Engineer: Let's begin with the surface this binder covers. The target is TrmB, a bacterial transcriptional regulator, and the binder is a 78-residue minibinder. What does the patch look like, given these two sequences?
Target: MAKKQLQLEAKLFKGFSDQSRLAILEVILDSPKTVSEIVKVTKLSQPNTSTHLACLLDCGLVRKEKRGREVLYQISVTEIKNIIQQARKILSNHSKEIYNCTRY
Starting binder: SNSDLSPEERRRFNADMVQHYRYSIILQLKKGRPRLAVILFEIMRDLYRDTPEFGEAARIAREAFRENGAAEFLPEVQ

Analyst: It has a helical part and a strand part. On the target's helices, Q46, P47, S50, T51, L53, A54, C55, L57 and D58 mix small, greasy and polar side chains. Its strands add K64, K66, V71 and Y73, so that edge is largely positive. The binder answers with two helices. From helix 1, M17 packs against Q46, H20 against P47, and Y21 hydrogen-bonds to Q46 and S50. From helix 2, L36, I39, L40 and I43 cover the stretch from S50 to D58, R35 pairs with D58, D46 pairs with K64 and packs against V71, and Y48 hydrogen-bonds to Q46. In the loop beyond, D50 pairs with R69. No experiment informs any of this: the structures and the effects on binding are all computed, and whether any design really binds is unknown.

Engineer: The starting design is the first parent, then. What happens with M17→H/D46→W?

Analyst: This variant is predicted to weaken binding severely, so the parent stays. The parent's M17 packs against the target's Q46, while D46 pairs with K64 and touches V71. For the variant, the model finds no placement it trusts, so the new contacts can't be read. A likely factor is that tryptophan has no negative charge to offer K64, but the two replacements are not separated.

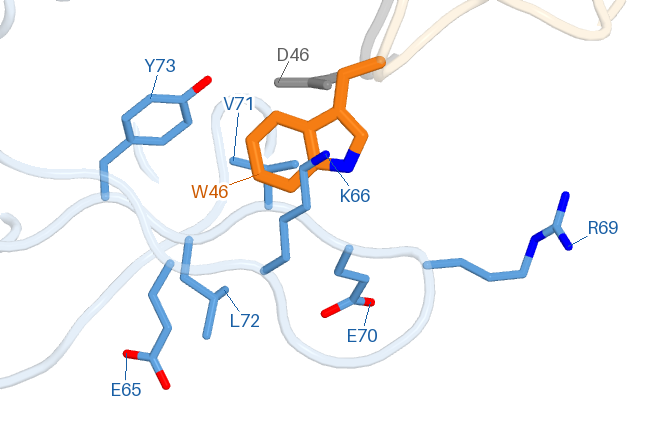
D46→W laid onto the earlier design's pose, with the old side chain in gray, the new one in orange and target residues, including K66, V71 and Y73, in blue. Here and below, any dashes link polar atoms that lie close in one sampled model; the text goes by what most predictions agree on, which may be fewer bonds.

Engineer: Next is a trimming of helix 2, I39→A/I43→V. Does the patch tolerate smaller side chains?

Analyst: Not this pair: predicted binding weakens sharply, and the parent is kept. I39 lies against the target's A54, L57 and D58, and I43 against S50. Both replacements remove nonpolar bulk, which probably leaves the helix with less to hold on to. The variant's pose is unreliable, and the pair doesn't show which loss matters more.

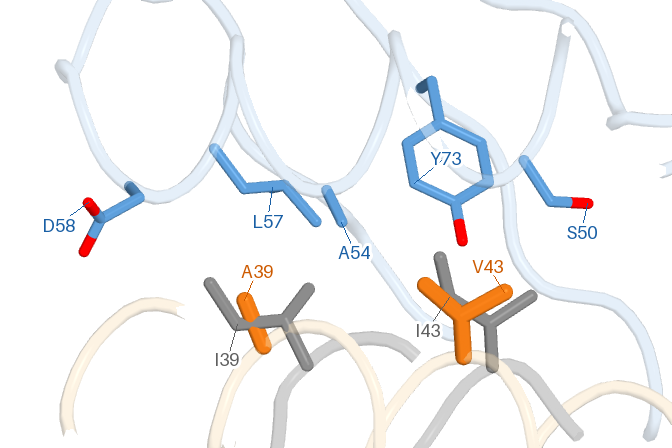
I39→A and I43→V beside the target's S50, A54, L57, D58 and Y73.

Engineer: L47 sits near the end of helix 2. What does L47→F do?

Analyst: It is predicted to weaken binding by a wide margin, and the parent doesn't change. L47 only grazes the target's V35 and Q46, so the contacts don't explain so large a drop. Phenylalanine is bulkier and may not fit there, but no dependable pose exists to check that.

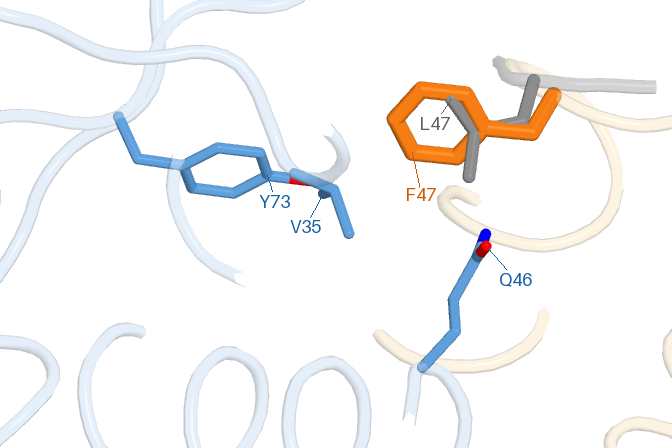
L47→F near the target's V35, Q46 and Y73.

Engineer: Now a replacement in helix 1 with one in the loop: H20→F/D50→Y.

Analyst: Binding is predicted to weaken, plainly though less drastically, so the parent remains. H20 packs against the target's P47, and D50 forms a salt bridge with R69. Tyrosine is uncharged and can't replace that salt bridge, which may contribute. The effect of H20→F can't be separated from it, and the variant has no trustworthy pose.

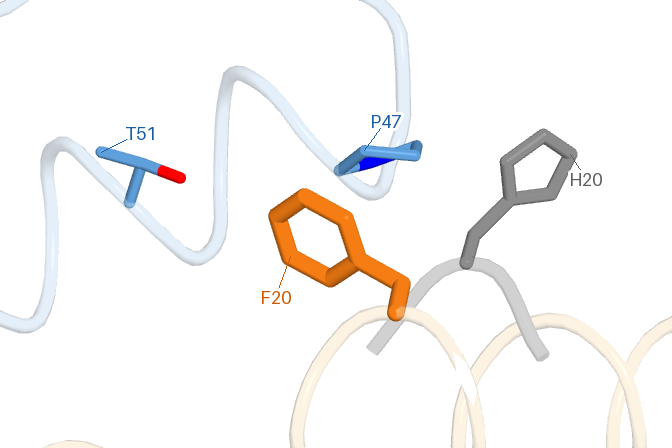
H20→F beside the target's P47 and T51.

Engineer: S24→T looks like a tiny change, one extra methyl group on helix 1. Does it register?

Analyst: It does: the variant is predicted to weaken binding, and the parent holds. S24 makes no lasting contact with the target, so nothing in the interface accounts for the result. The model also fails to place the variant confidently.

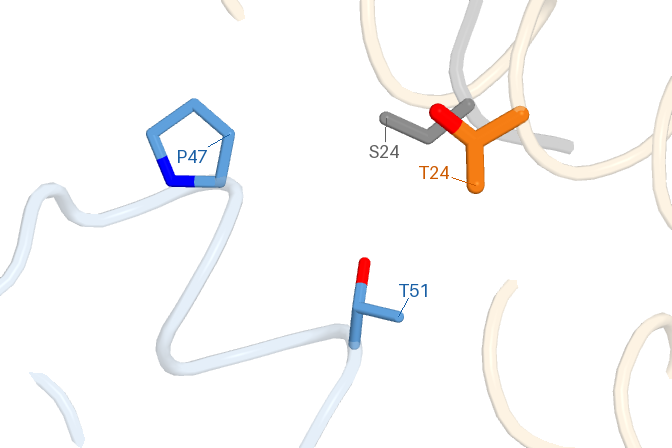
S24→T near the target's P47 and T51.

Engineer: And the binder's own T51, in the loop after helix 2, as T51→A?

Analyst: Predicted binding is essentially unchanged, and the parent is retained. Neither threonine nor alanine touches the target steadily, which fits a neutral result. One side effect is that the binder's R49 now lies close to the target's K66, two positive charges that should repel each other.

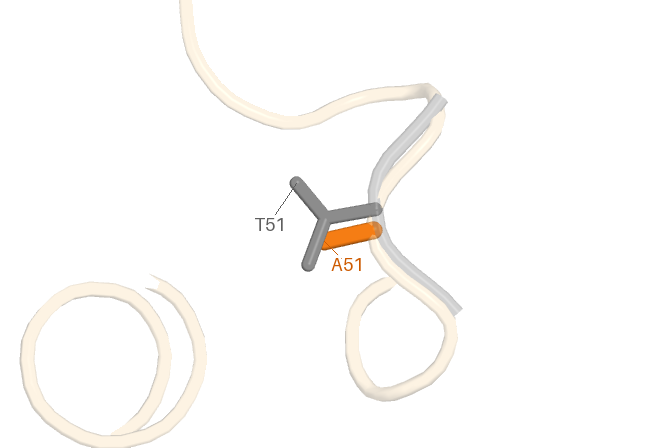
T51→A in the binder's loop, with no target residue close enough to be drawn.

Engineer: Y48 hydrogen-bonds to the target's Q46. Threonine also has a hydroxyl, so what about Y48→T?

Analyst: This one is predicted to weaken binding, and the parent stands. Threonine is much shorter and has no ring, so it probably can't make up for the tyrosine. The variant's own contacts remain uncertain.

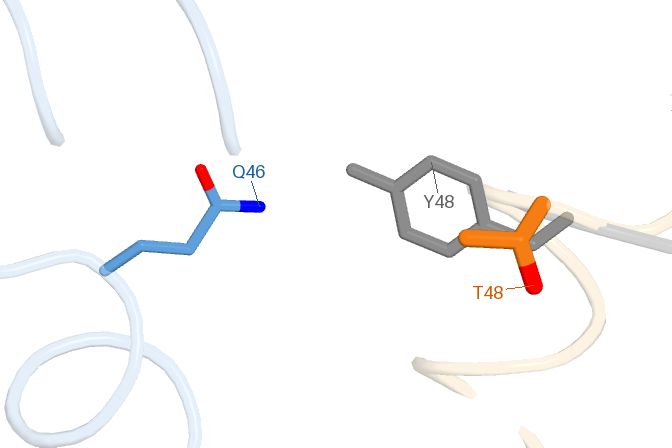
Y48→T beside the target's Q46.

Engineer: Back to the middle of the patch. L36 packs against A54, C55 and D58. What follows from L36→A?

Analyst: Weaker predicted binding, by a clear step, so the parent is unchanged. Alanine keeps the nonpolar character but loses most of the bulk, which likely leaves those three residues poorly covered. Again, the model offers no pose to rely on.

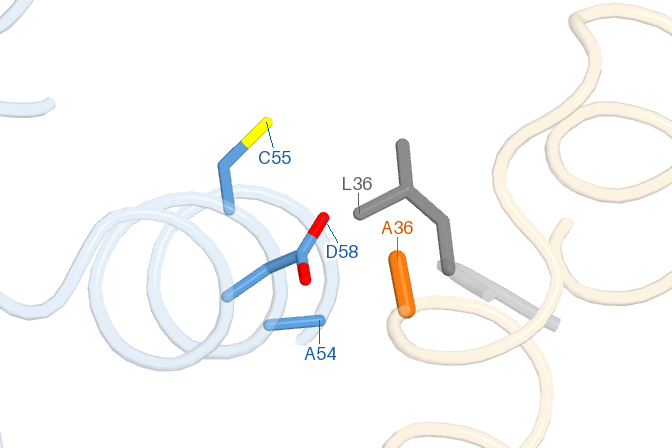
L36→A beside the target's A54, C55 and D58.

Engineer: What about a subtler swap at I39 together with a new ring at L47: I39→L/L47→Y?

Analyst: Binding is predicted to weaken greatly, and the parent is kept. I39 covers the target's A54, L57 and D58, and leucine has the same size but a different shape. L47 has only slight contact with V35 and Q46. L47→F alone also does badly, so an aromatic ring at 47 is a plausible problem, but this pair doesn't isolate it.

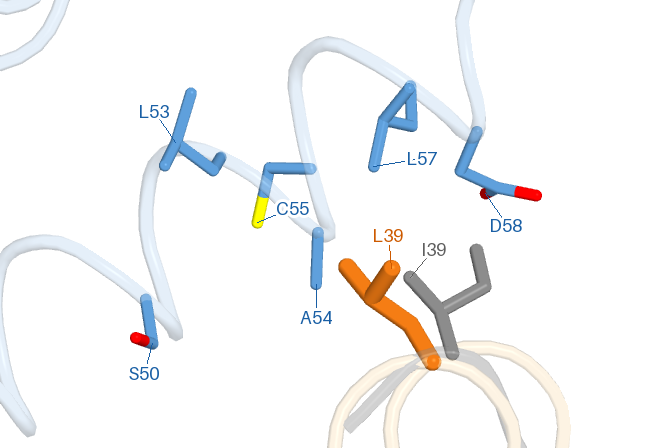
I39→L laid onto the earlier design's pose, among target residues including A54, L57 and D58.

Engineer: E42 faces the lysine edge. How does E42→L/Y48→G fare?

Analyst: Badly: the variant is predicted to weaken binding strongly, and the parent stays in place. E42 sits at the margin of K64, and Y48 holds its hydrogen bond to Q46. Glycine has no side chain to make that bond, and leucine gives up a negative charge near a lysine. Either could contribute, and the pose is too uncertain to say more.

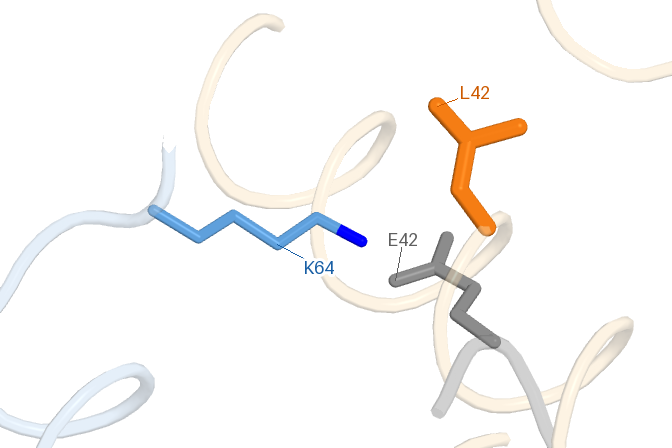
E42→L near the target's K64.

Engineer: Position 36 again, this time with a side chain between leucine and alanine in size: L36→V.

Analyst: Here the variant is predicted to strengthen binding greatly, and it becomes the new parent. V36 still packs against the target's A54, C55 and D58, and the neighboring L40 now reaches T51 as well. Valine may simply fit this spot better, but contacts so similar don't fully explain a gain of this size.

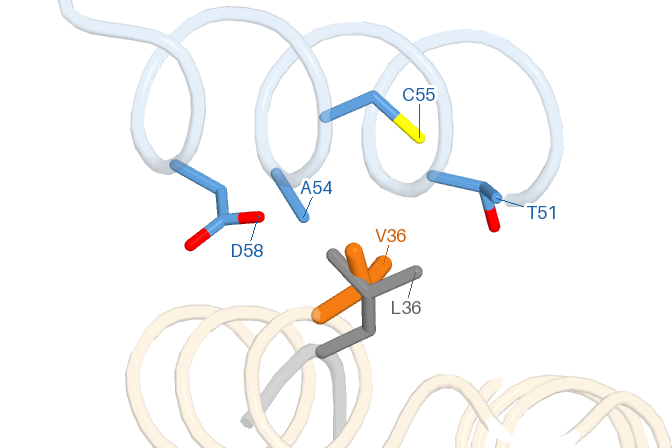
L36→V beside the target's T51, A54, C55 and D58.

Engineer: With V36 in the parent, what does M17→L/L40→Y do?

Analyst: It is predicted to weaken binding heavily, so the V36 parent remains. In that parent M17 packs against the target's Q46 and P47, and L40 against S50, T51 and A54. Tyrosine is larger and more polar than leucine, perhaps too much so beside such small residues. The model can't place the variant reliably, and M17→L may share the blame.

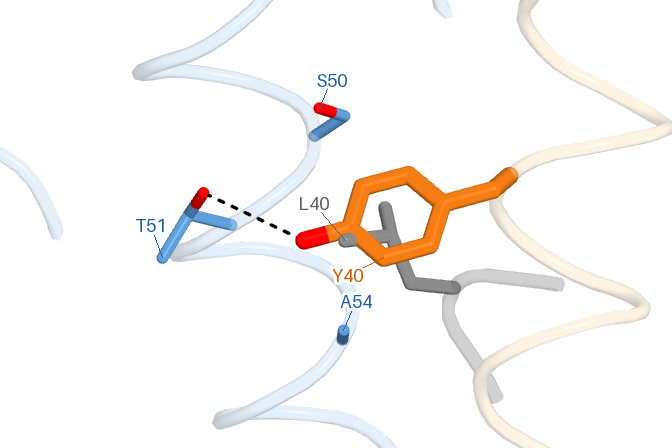
L40→Y beside the target's S50, T51 and A54.

Engineer: E42→A tests that position alone. Does the glutamate matter?

Analyst: Apparently so, since predicted binding weakens and the parent carries on. Both side chains only brush the target's K64, so the contact itself hardly differs. What disappears is a negative charge near a positive one, the likeliest reason for the loss.

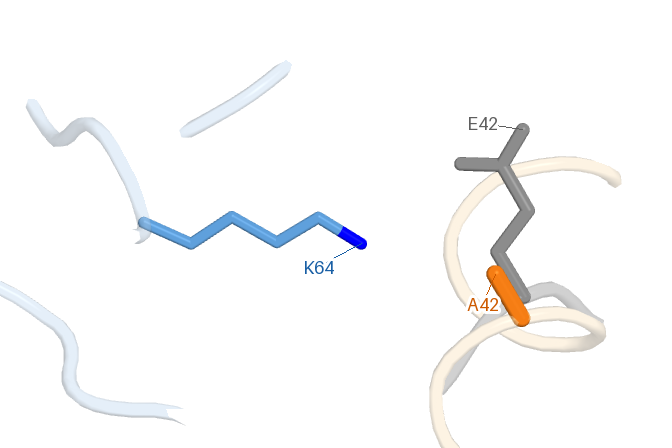
E42→A near the target's K64.

Engineer: S24→E/Y48→Q puts longer or different polar groups at two places. What is the result?

Analyst: Much weaker predicted binding, with the parent retained. E24 does gain a hydrogen bond to the target's T51, and L47 now packs against V35. However, Q48 merely skims Q46, where Y48 had a hydrogen bond. That loss probably outweighs the gains, though the effect of S24→E alone is unknown.

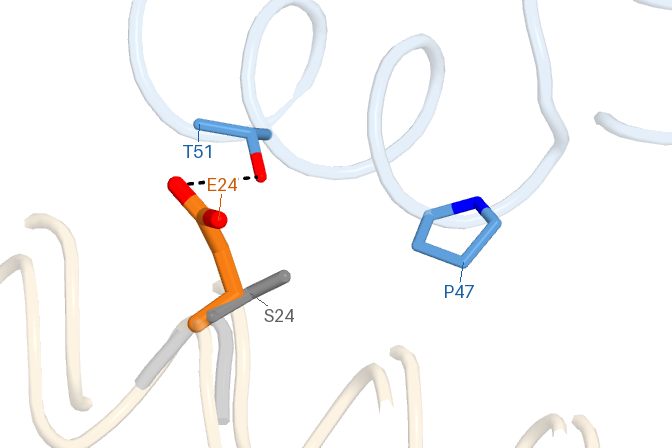
S24→E beside the target's P47 and T51.

Engineer: Would proline work at the same position, V36→P?

Analyst: No, it is predicted to weaken binding, and V36 stays. P36 keeps its contact with the target's D58 but loses A54 and C55. Proline fits poorly in the middle of a helix, which may be why.

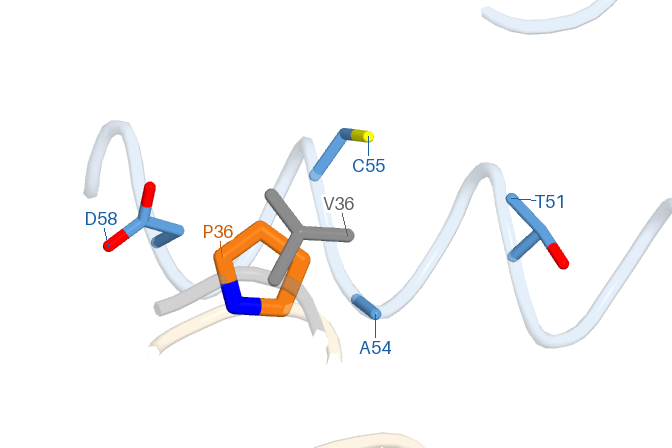
V36→P beside the target's T51, A54, C55 and D58.

Engineer: And H20→Q/I43→M?

Analyst: This pair is predicted to strengthen binding, and it becomes the parent. Q20 still packs against the target's P47. M43 keeps S50 and adds L53, A54 and Y73, while L40 loses T51. Methionine's longer nonpolar side chain plausibly accounts for the added reach, but the two replacements are untested apart.

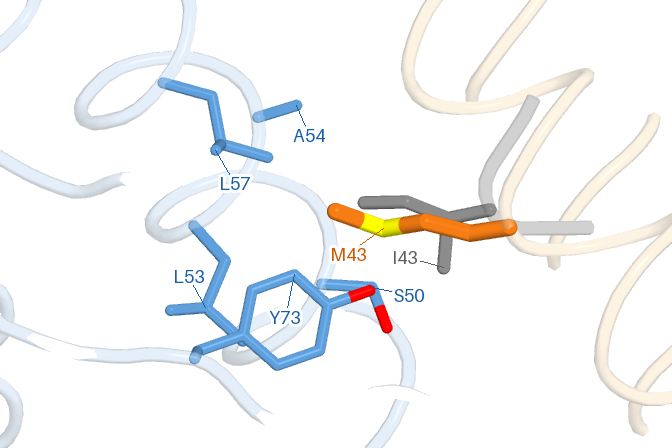
I43→M among the target's S50, L53, A54, L57 and Y73.

Engineer: Which design is best overall, and what does it carry?

Analyst: That last variant, with L36→V, H20→Q and I43→M. It is predicted to bind far more strongly than the starting design. Its modelled interface also shows E42 in a salt bridge with the target's K64, and D46 paired with K66.
Best design: SNSDLSPEERRRFNADMVQQYRYSIILQLKKGRPRVAVILFEMMRDLYRDTPEFGEAARIAREAFRENGAAEFLPEVQ

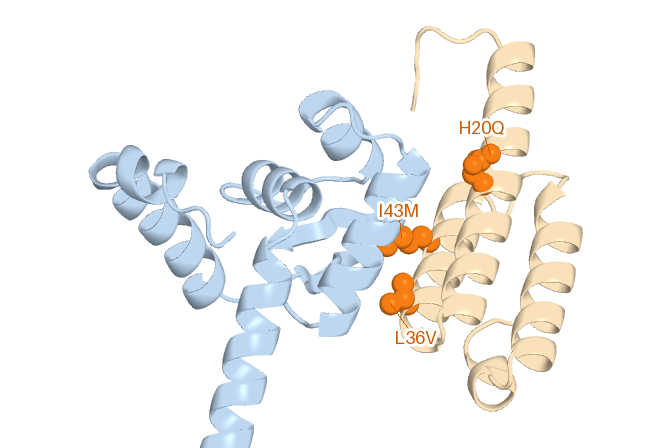
The whole final complex, with the target in pale blue, the binder in pale orange and the side chains that differ from the start as orange spheres.

Engineer: So what does this target want from a binder?

Analyst: The predictions favor a nonpolar helix face over the target's S50 to D58, with closely matched sizes. At 36, valine does better than leucine, while alanine and proline do worse. At 43, a long, flexible methionine looks promising, though it is tested only alongside H20→Q. I39 and L40 are best left alone, with the caution that their replacements always come in pairs. Facing the lysines, the predictions favor acids: E42 has support from a single replacement, D46 only from a pair. Y48 should stay tyrosine, since threonine alone weakens predicted binding, and glycine and glutamine appear only in losing pairs. What to avoid is lost bulk in the nonpolar center, lost negative charge by the lysines, and an aromatic ring at 47. Light contact doesn't make a position free to change: S24 and L47 are both sensitive for reasons the contacts don't show, whereas the binder's T51 tolerates alanine.